Mutations in a minibinder against a HIT domain protein

The target is a HIT domain-containing protein from Betaproteobacteria, and the sequence may represent just one domain of it.

Target sequence: MLDRRITVPQGYAERGCVLVSYRLPLLKHCFVLCSDAEGLDAAGQIELMSFFLLEAQRLALASVGDPQAFMLIHSGESVRKRASWHLHVFVVQRRWQKAWVYSVLGIKNLVLAGYTAVRGRTRKPAVDSPSTSTG

Starting binder, 70 residues: DEEALREFASYLSPEEKFFFLLYIAAFRLNADDGDDDYFIIINGDRKRGTIFVLIYNAKKDKFKFFELPQ

Computed backbone of the complex, before any changes:
């Protein structure tokens, strides 16, 4: 059962941001840093990423007492499709926890790839083999 | 052109490397040459008190690695 909590810590509201907290098997402190900011120029994007980096360190410190115990992972797909930023922060103290994060995300991507292939929704006739049309 | 990947991976344990490479392979399987097919991974490094960054652009199949000062 996925239990997600949404909060708006200090400094988030002025940036259009919220914090989503959740748990994974074997990993108690998982977060998504979300922003609904749109149309940011390069400087705005850098500022937002800098804020998220500082937040990742704050969350790691608050969760386990070590501001360096984090992994921040961002995929560009969320910006394009949702007009929002979704950066994952995992608080990880041990090497096996980092390996676990990579395995979870890798498996998720493999499942997504399999799901897309089964649906055939992105099966475009983009492989334009030389036409064999005979007229 | 995997020098950046090797630099980032040099800070990982063998277990981390294995699943990190699995993550990359899986990410590539989902990439469709869009400008949105990239990822950024940022790790803290307790040993040095620094932050390591890996950026991967699937369209160009290129990695960039750098450290951020504390």
């Amino acid at each position: 059962m996925l239990d997600r909590r949404i909060t708006v810590p200090q400094g988030y509201a002025e940036r259009g941001c919220v914090l989503v907290s959740y748990r994974l098997p074997l990993l108690k402190h998982c977060f998504v840093l979300c922003s609904d900011a749109e149309g940011l120029d390069a400087a705005g994007q850098i500022e937002l990423m800098s804020f998220f980096l500082l937040e990742a360190q704050r969350l790691a410190l608050a969760s386990v007492g070590d501001p360096q115990a984090f992994m921040l992972i961002h995929s560009g797909e969320s910006v394009r499709k949702r007009a929002s930023w979704h950066l994952h922060v995992f608080v990880v103290q041990r090497r096996w926890q980092k390996a676990w994060v990579y395995s979870v995300l890798g498996i998720k991507n493999l499942v997504l790839a399999g799901y897309t292939a089964v649906r055939g929704r992105t099966r475009k006739p983009a492989v334009d083999s030389p036409s064999t049309s005979t007229g | 052109d995997e020098e950046a990947l090797r630099e980032f991976a040099s800070y990982l344990s063998p277990e981390e490397k294995f699943f990190f490479l699995l993550y990359i392979a899986a990410f590539r399987l989902n990439a469709d040459d869009g400008d949105d097919d990239y990822f950024i991974i940022i790790n803290g490094d307790r040993k040095r008190g620094t932050i390591f960054v890996l950026i991967y652009n699937a369209k160009k199949d290129k990695f960039k690695f750098f450290e951020l000062p504390q």

The site comprises a target strand from Phe70 to Ser75, which pairs with the binder's first strand, and a helical surface from Arg95 to Thr116, which meets its second helix. All structures and binding changes here are computed, and none is confirmed by measurement. Mutations are always in the binder, and each trial is compared with the baseline, the best design so far.

1. p.Asp35Leu replaces a loop residue with no steady target contact. Grafting it onto the starting binder improves the predicted grip, and it becomes the baseline. Leu35 lies against target Leu112. The gain may come from this nonpolar contact, from removing an acid, or both.

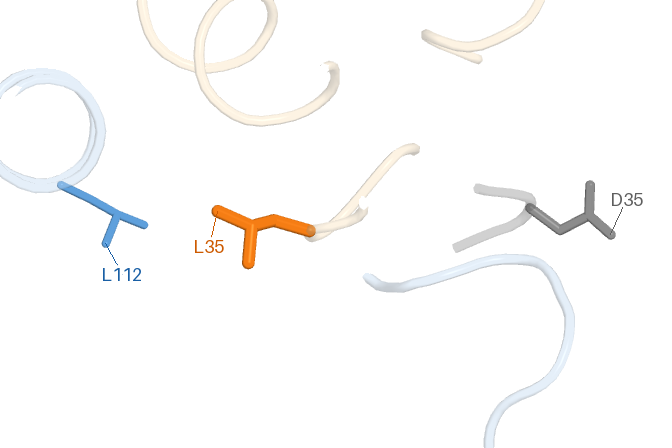
p.Asp35Leu near target Leu112, with the old binder overlaid on the new pose; in close-ups the old side chain is gray, the new one orange and target residues blue. These views use one predicted model apiece and draw its polar contacts as dashes; a bond that most other predictions lack is treated as absent in the text.

2. p.Leu35Ile rebranches the side chain touching target Leu112. Variant and baseline are predicted to bind about equally, so leucine stays. Ile35 meets target Leu112 and Thr116, and its backbone hydrogen-bonds to target Arg80. The loop apparently accommodates either shape.

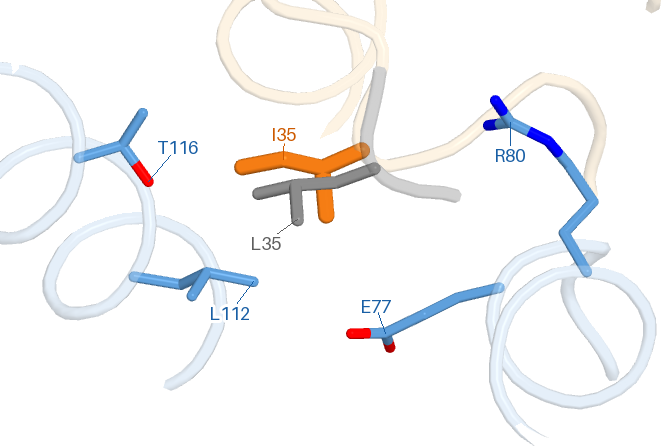
p.Leu35Ile with target Glu77, Arg80, Leu112 and Thr116.

3. p.Ala26Tyr enlarges a second-helix residue resting against target Gly106, Asn109 and Leu110. Once it is made, the binder is expected to grip far more loosely, and the baseline stands. Tyr26 misses Asn109, while binder Glu16 loses its salt bridge to target Arg95. The ring is probably too bulky for such closely apposed helices.

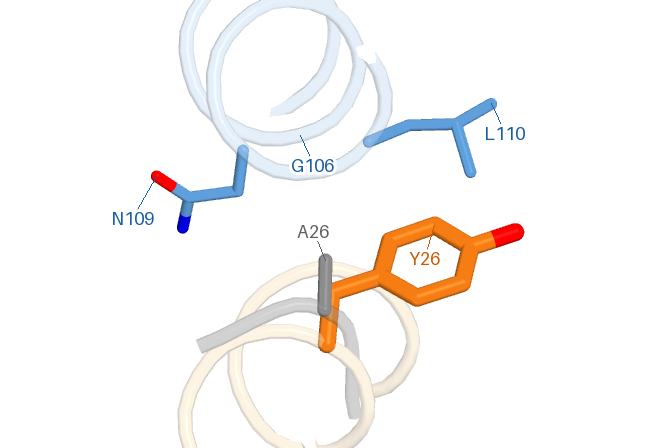
p.Ala26Tyr with target Gly106, Asn109 and Leu110.

4. p.Glu16Gln/p.Phe27Leu alters two second-helix residues. Glu16 touches target Arg95, Lys98 and Ala99, forming a salt bridge with Arg95, while Phe27 grazes target Ser75 and Asn109. Predicted affinity falls sharply, and neither is kept. The variant cannot be placed reliably on the target. Losing an acid beside two basic residues is a plausible cause, but the mutations are not separated.

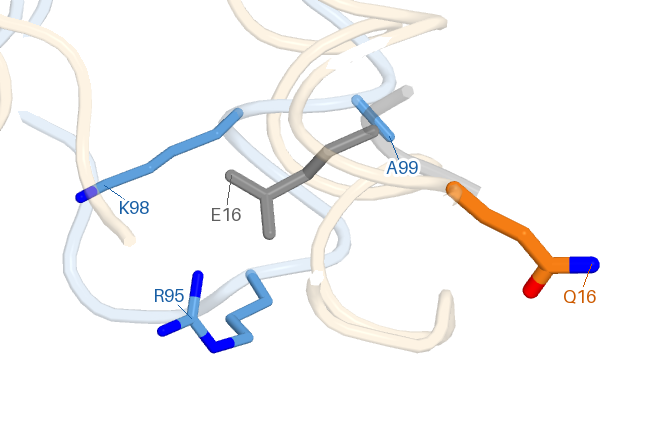
p.Glu16Gln with target Arg95, Lys98 and Ala99, the variant overlaid on the earlier design's pose.

5. p.Tyr11Met changes a first-helix residue that only brushes target Arg95. Introducing it leaves predicted affinity about level, and tyrosine stays. Met11 finds no lasting contact, suggesting that the ring contributes little to the interface.

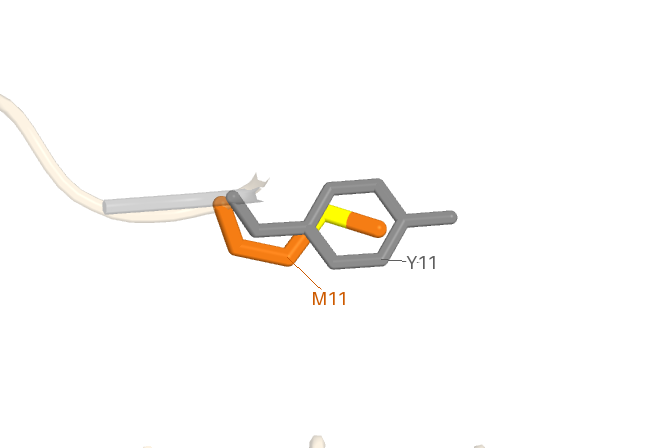
p.Tyr11Met, with no target residue close enough to draw.

6. p.Glu15Asp shortens a second-helix acid in marginal contact with target Ala99. Engagement with the target is predicted to fade, so the baseline stands. Asp15 keeps that faint contact, while distant binder Leu35 leaves target Leu112. The local contacts do not explain the loss, though aspartate's lower helix propensity might contribute.

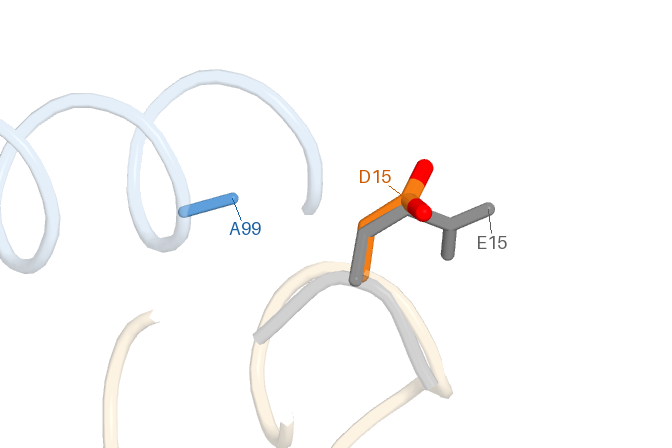
p.Glu15Asp with target Ala99.

7. p.Phe27Tyr/p.Phe39His makes two aromatic residues more polar. Phe27 skims target Ser75 and Asn109, and first-strand Phe39 rests on Ser75. Grafting the pair onto the baseline greatly loosens the predicted grip, and both are dropped. Tyr27 has no steady contact, while His39 hydrogen-bonds to Ser75 and touches target Val79 and Leu110. The pose shifts, and binder Glu16 loses target Arg95 and Lys98. Either mutation may disturb the nonpolar packing that positions the binder.

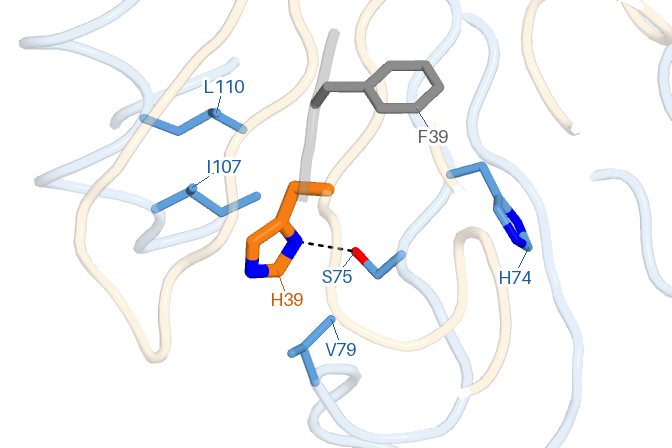
p.Phe39His with target His74, Ser75, Val79, Ile107 and Leu110, the old binder overlaid on the new pose.

8. p.Asn30Ile replaces a second-helix residue that hydrogen-bonds to target Asn109 and the Ala113 backbone and touches target Leu112. Against the baseline, predicted binding is about the same, and asparagine stays. Ile30 nestles against all three residues, so nonpolar contact may offset the lost hydrogen bonds.

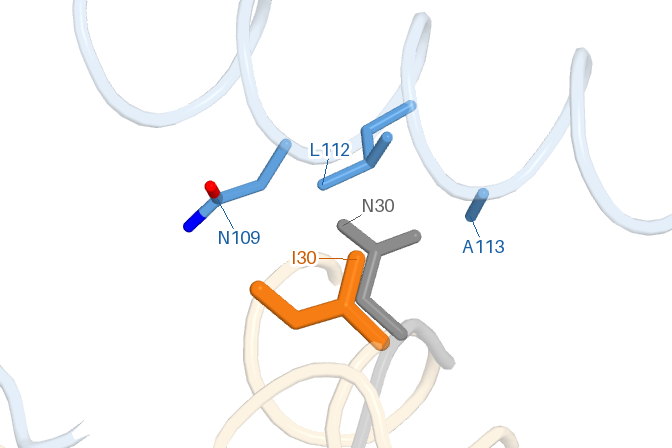
p.Asn30Ile with target Asn109, Leu112 and Ala113.

9. p.Thr50Val swaps a hydroxyl for a methyl in the second strand, at a residue just reaching target Gln68. Once it is made, the binder is expected to grip more tightly, and this becomes the baseline. Val50 remains peripheral, and binder Arg48 approaches the like-charged target Arg95. Neither explains the gain, which might arise within the binder's own sheet.

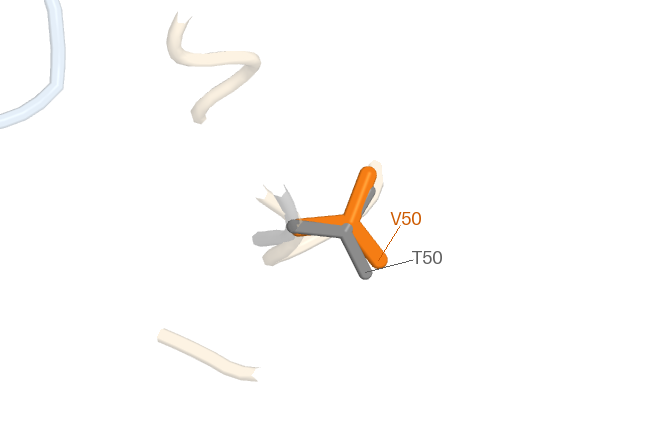
p.Thr50Val, with no target residue close enough to draw.

10. p.Leu12Gly/p.Arg46Gln alters two loops. Leu12 lightly touches target Arg95 and Tyr102, and Arg46 lightly touches target Asp66 and Gln68. Predicted affinity drops steeply, and neither is kept. Gly12 has no stable contact, while Gln46 meets target Gln68, Ala69 and Gln93. Glycine may loosen the turn between the binder's helices, or the charge near Asp66 may be missed; the trial cannot distinguish these.

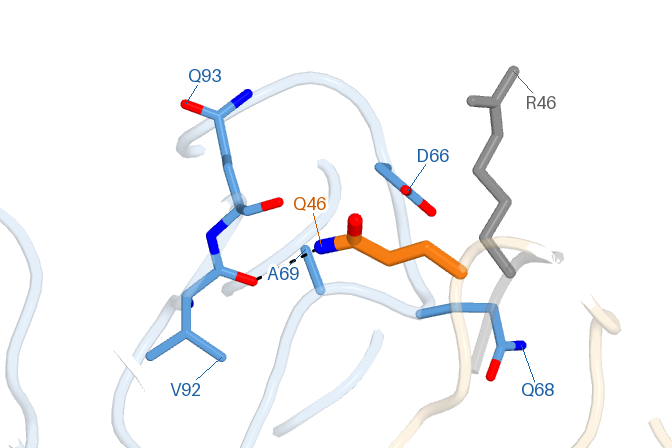
p.Arg46Gln with target Asp66, Gln68, Ala69, Val92 and Gln93.

11. p.Ala26Ser/p.Leu29Lys puts polar groups on the second helix, where Ala26 contacts target Asn109 and Leu110, and Leu29 grazes target Leu110 and Ala113. Introducing the pair raises predicted affinity, and both enter the baseline. Ser26 hydrogen-bonds to Asn109, which binder Tyr23 now also touches, while Lys29 has no steady partner. A small hydroxyl plausibly suits the target's amide, although this trial alone cannot assign credit.

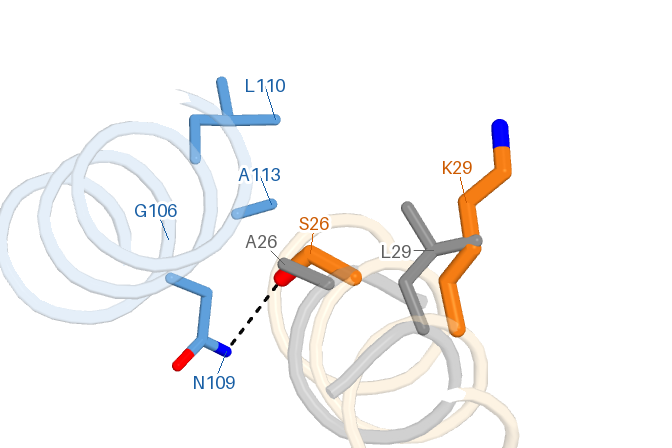
p.Ala26Ser/p.Leu29Lys with target Gly106, Asn109, Leu110 and Ala113.

12. p.Leu35Ser/p.Gln70Val changes loop residue Leu35, now against target Leu112, Ala113 and Thr116, and terminal Gln70, against target Gln68. Predicted engagement remains about steady, and the baseline stands. Ser35 only brushes target Glu77 and Lys81, while Val70 keeps the Gln68 contact. Leucine's packing may therefore be dispensable, unless valine compensates.

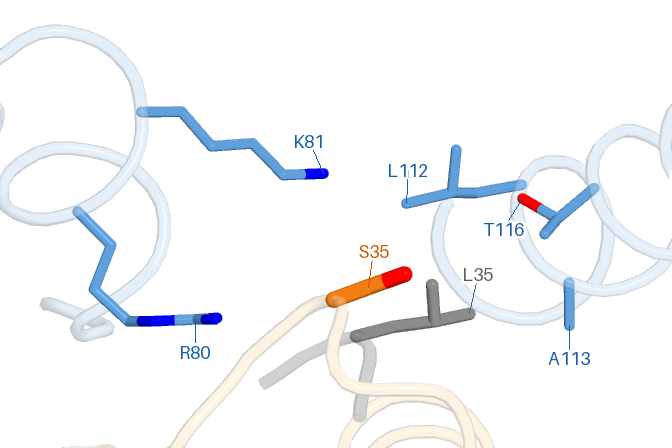
p.Leu35Ser with target Arg80, Lys81, Leu112, Ala113 and Thr116.

13. p.Ile42Val trims a first-strand residue that lies against target Phe70 and Leu72 and pairs with the Leu72 backbone. Grafting it onto the baseline leaves the predicted grip essentially unchanged, and isoleucine stays. Val42 preserves these contacts, probably because it too is nonpolar, beta-branched and suited to a strand.

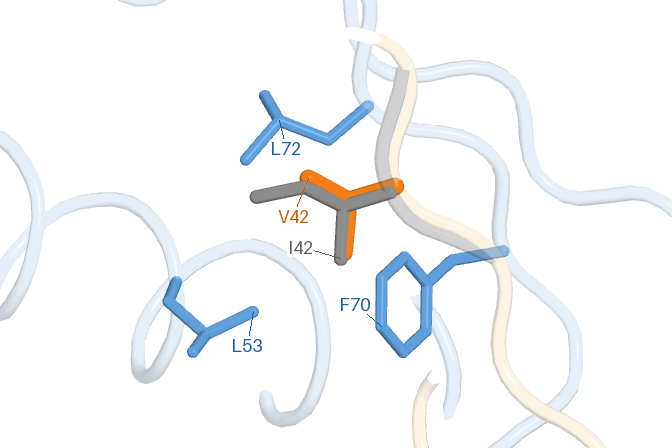
p.Ile42Val with target Leu53, Phe70 and Leu72.

14. p.Leu35Asp restores the starting acid in place of the leucine touching target Leu112, Ala113 and Thr116. Against the baseline, the variant is predicted to bind more weakly, so leucine stays. Asp35 scarcely reaches target Ser78, and binder Asp36 loses hydrogen bonds to the backbone of target Gly76 and Glu77. Since serine is tolerated in trial 12, the problem may be another negative charge in an acidic loop near Glu77, more than lost packing.

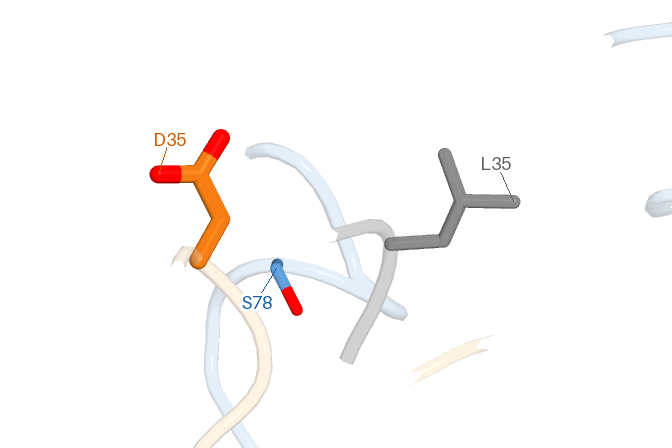
p.Leu35Asp with target Ser78, the old binder overlaid on the new pose.

15. p.Ser26Ala removes the hydroxyl bonded to target Asn109. Once it is made, the binder is expected to grip more loosely, and serine stays. Ala26 touches target Asn109 and Leu110 but cannot form that hydrogen bond. With binder Lys29 retained, this isolates a benefit of serine, most likely through the bond.

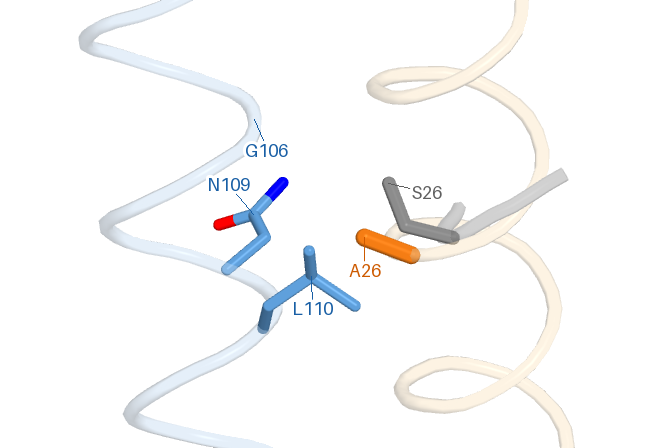
p.Ser26Ala with target Gly106, Asn109 and Leu110.

16. p.Tyr23Ile replaces a second-helix ring lying against target Leu105 and Asn109. Predicted affinity goes down greatly, and tyrosine stays. Ile23 contacts target Tyr102, Leu105 and Gly106, but binder Ser26 and Asn30 lose their hydrogen bonds to Asn109. The ring probably seats the helix so that those bonds can form.

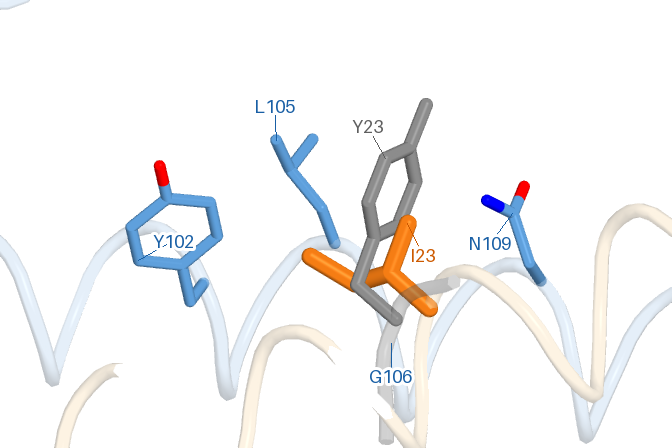
p.Tyr23Ile with target Tyr102, Leu105, Gly106 and Asn109.

The best design comes from trial 11 and carries p.Ala26Ser/p.Leu29Lys/p.Asp35Leu/p.Thr50Val. It is predicted to bind far better than the starting binder, with a confidently modelled interface.

Final binder: DEEALREFASYLSPEEKFFFLLYIASFRKNADDGLDDYFIIINGDRKRGVIFVLIYNAKKDKFKFFELPQ

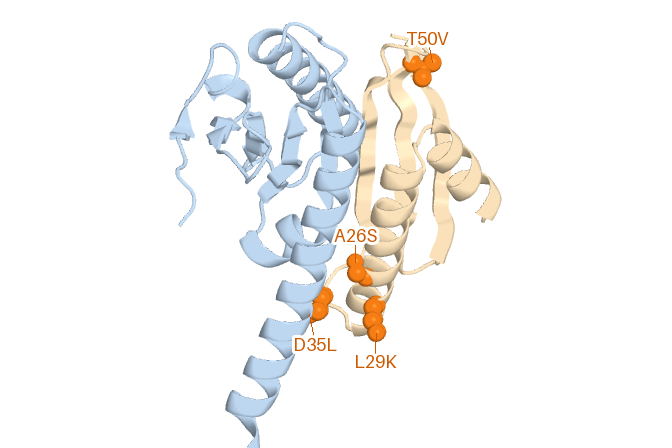
The whole final complex, with the target pale blue, the binder pale orange and side chains differing from the start as orange spheres.

The predictions favor a binder that holds both the target's strand and its helical surface. Binder Tyr38, Ile40, Ile42 and Gly44 pair with the target backbone from Phe70 to Gly76, and position 42 accepts isoleucine or valine. On the binder's helix, the favored residues are tyrosine at 23, against target Leu105 and Asn109, and a small hydrogen-bonding serine at 26. Position 30 accepts asparagine or isoleucine. Binder Phe19 and Phe20 cover target Tyr102, and Glu16 pairs with target Arg95, though none is tested alone. Elsewhere in the binder, leucine or isoleucine suits 35, and valine is favored at 50 for unclear reasons.

The predictions disfavor a bulky ring at binder position 26, isoleucine at 23, and aspartate at 15 or 35. They also argue against p.Glu16Gln/p.Phe27Leu, p.Phe27Tyr/p.Phe39His and p.Leu12Gly/p.Arg46Gln, with the responsible mutation in each pair unresolved.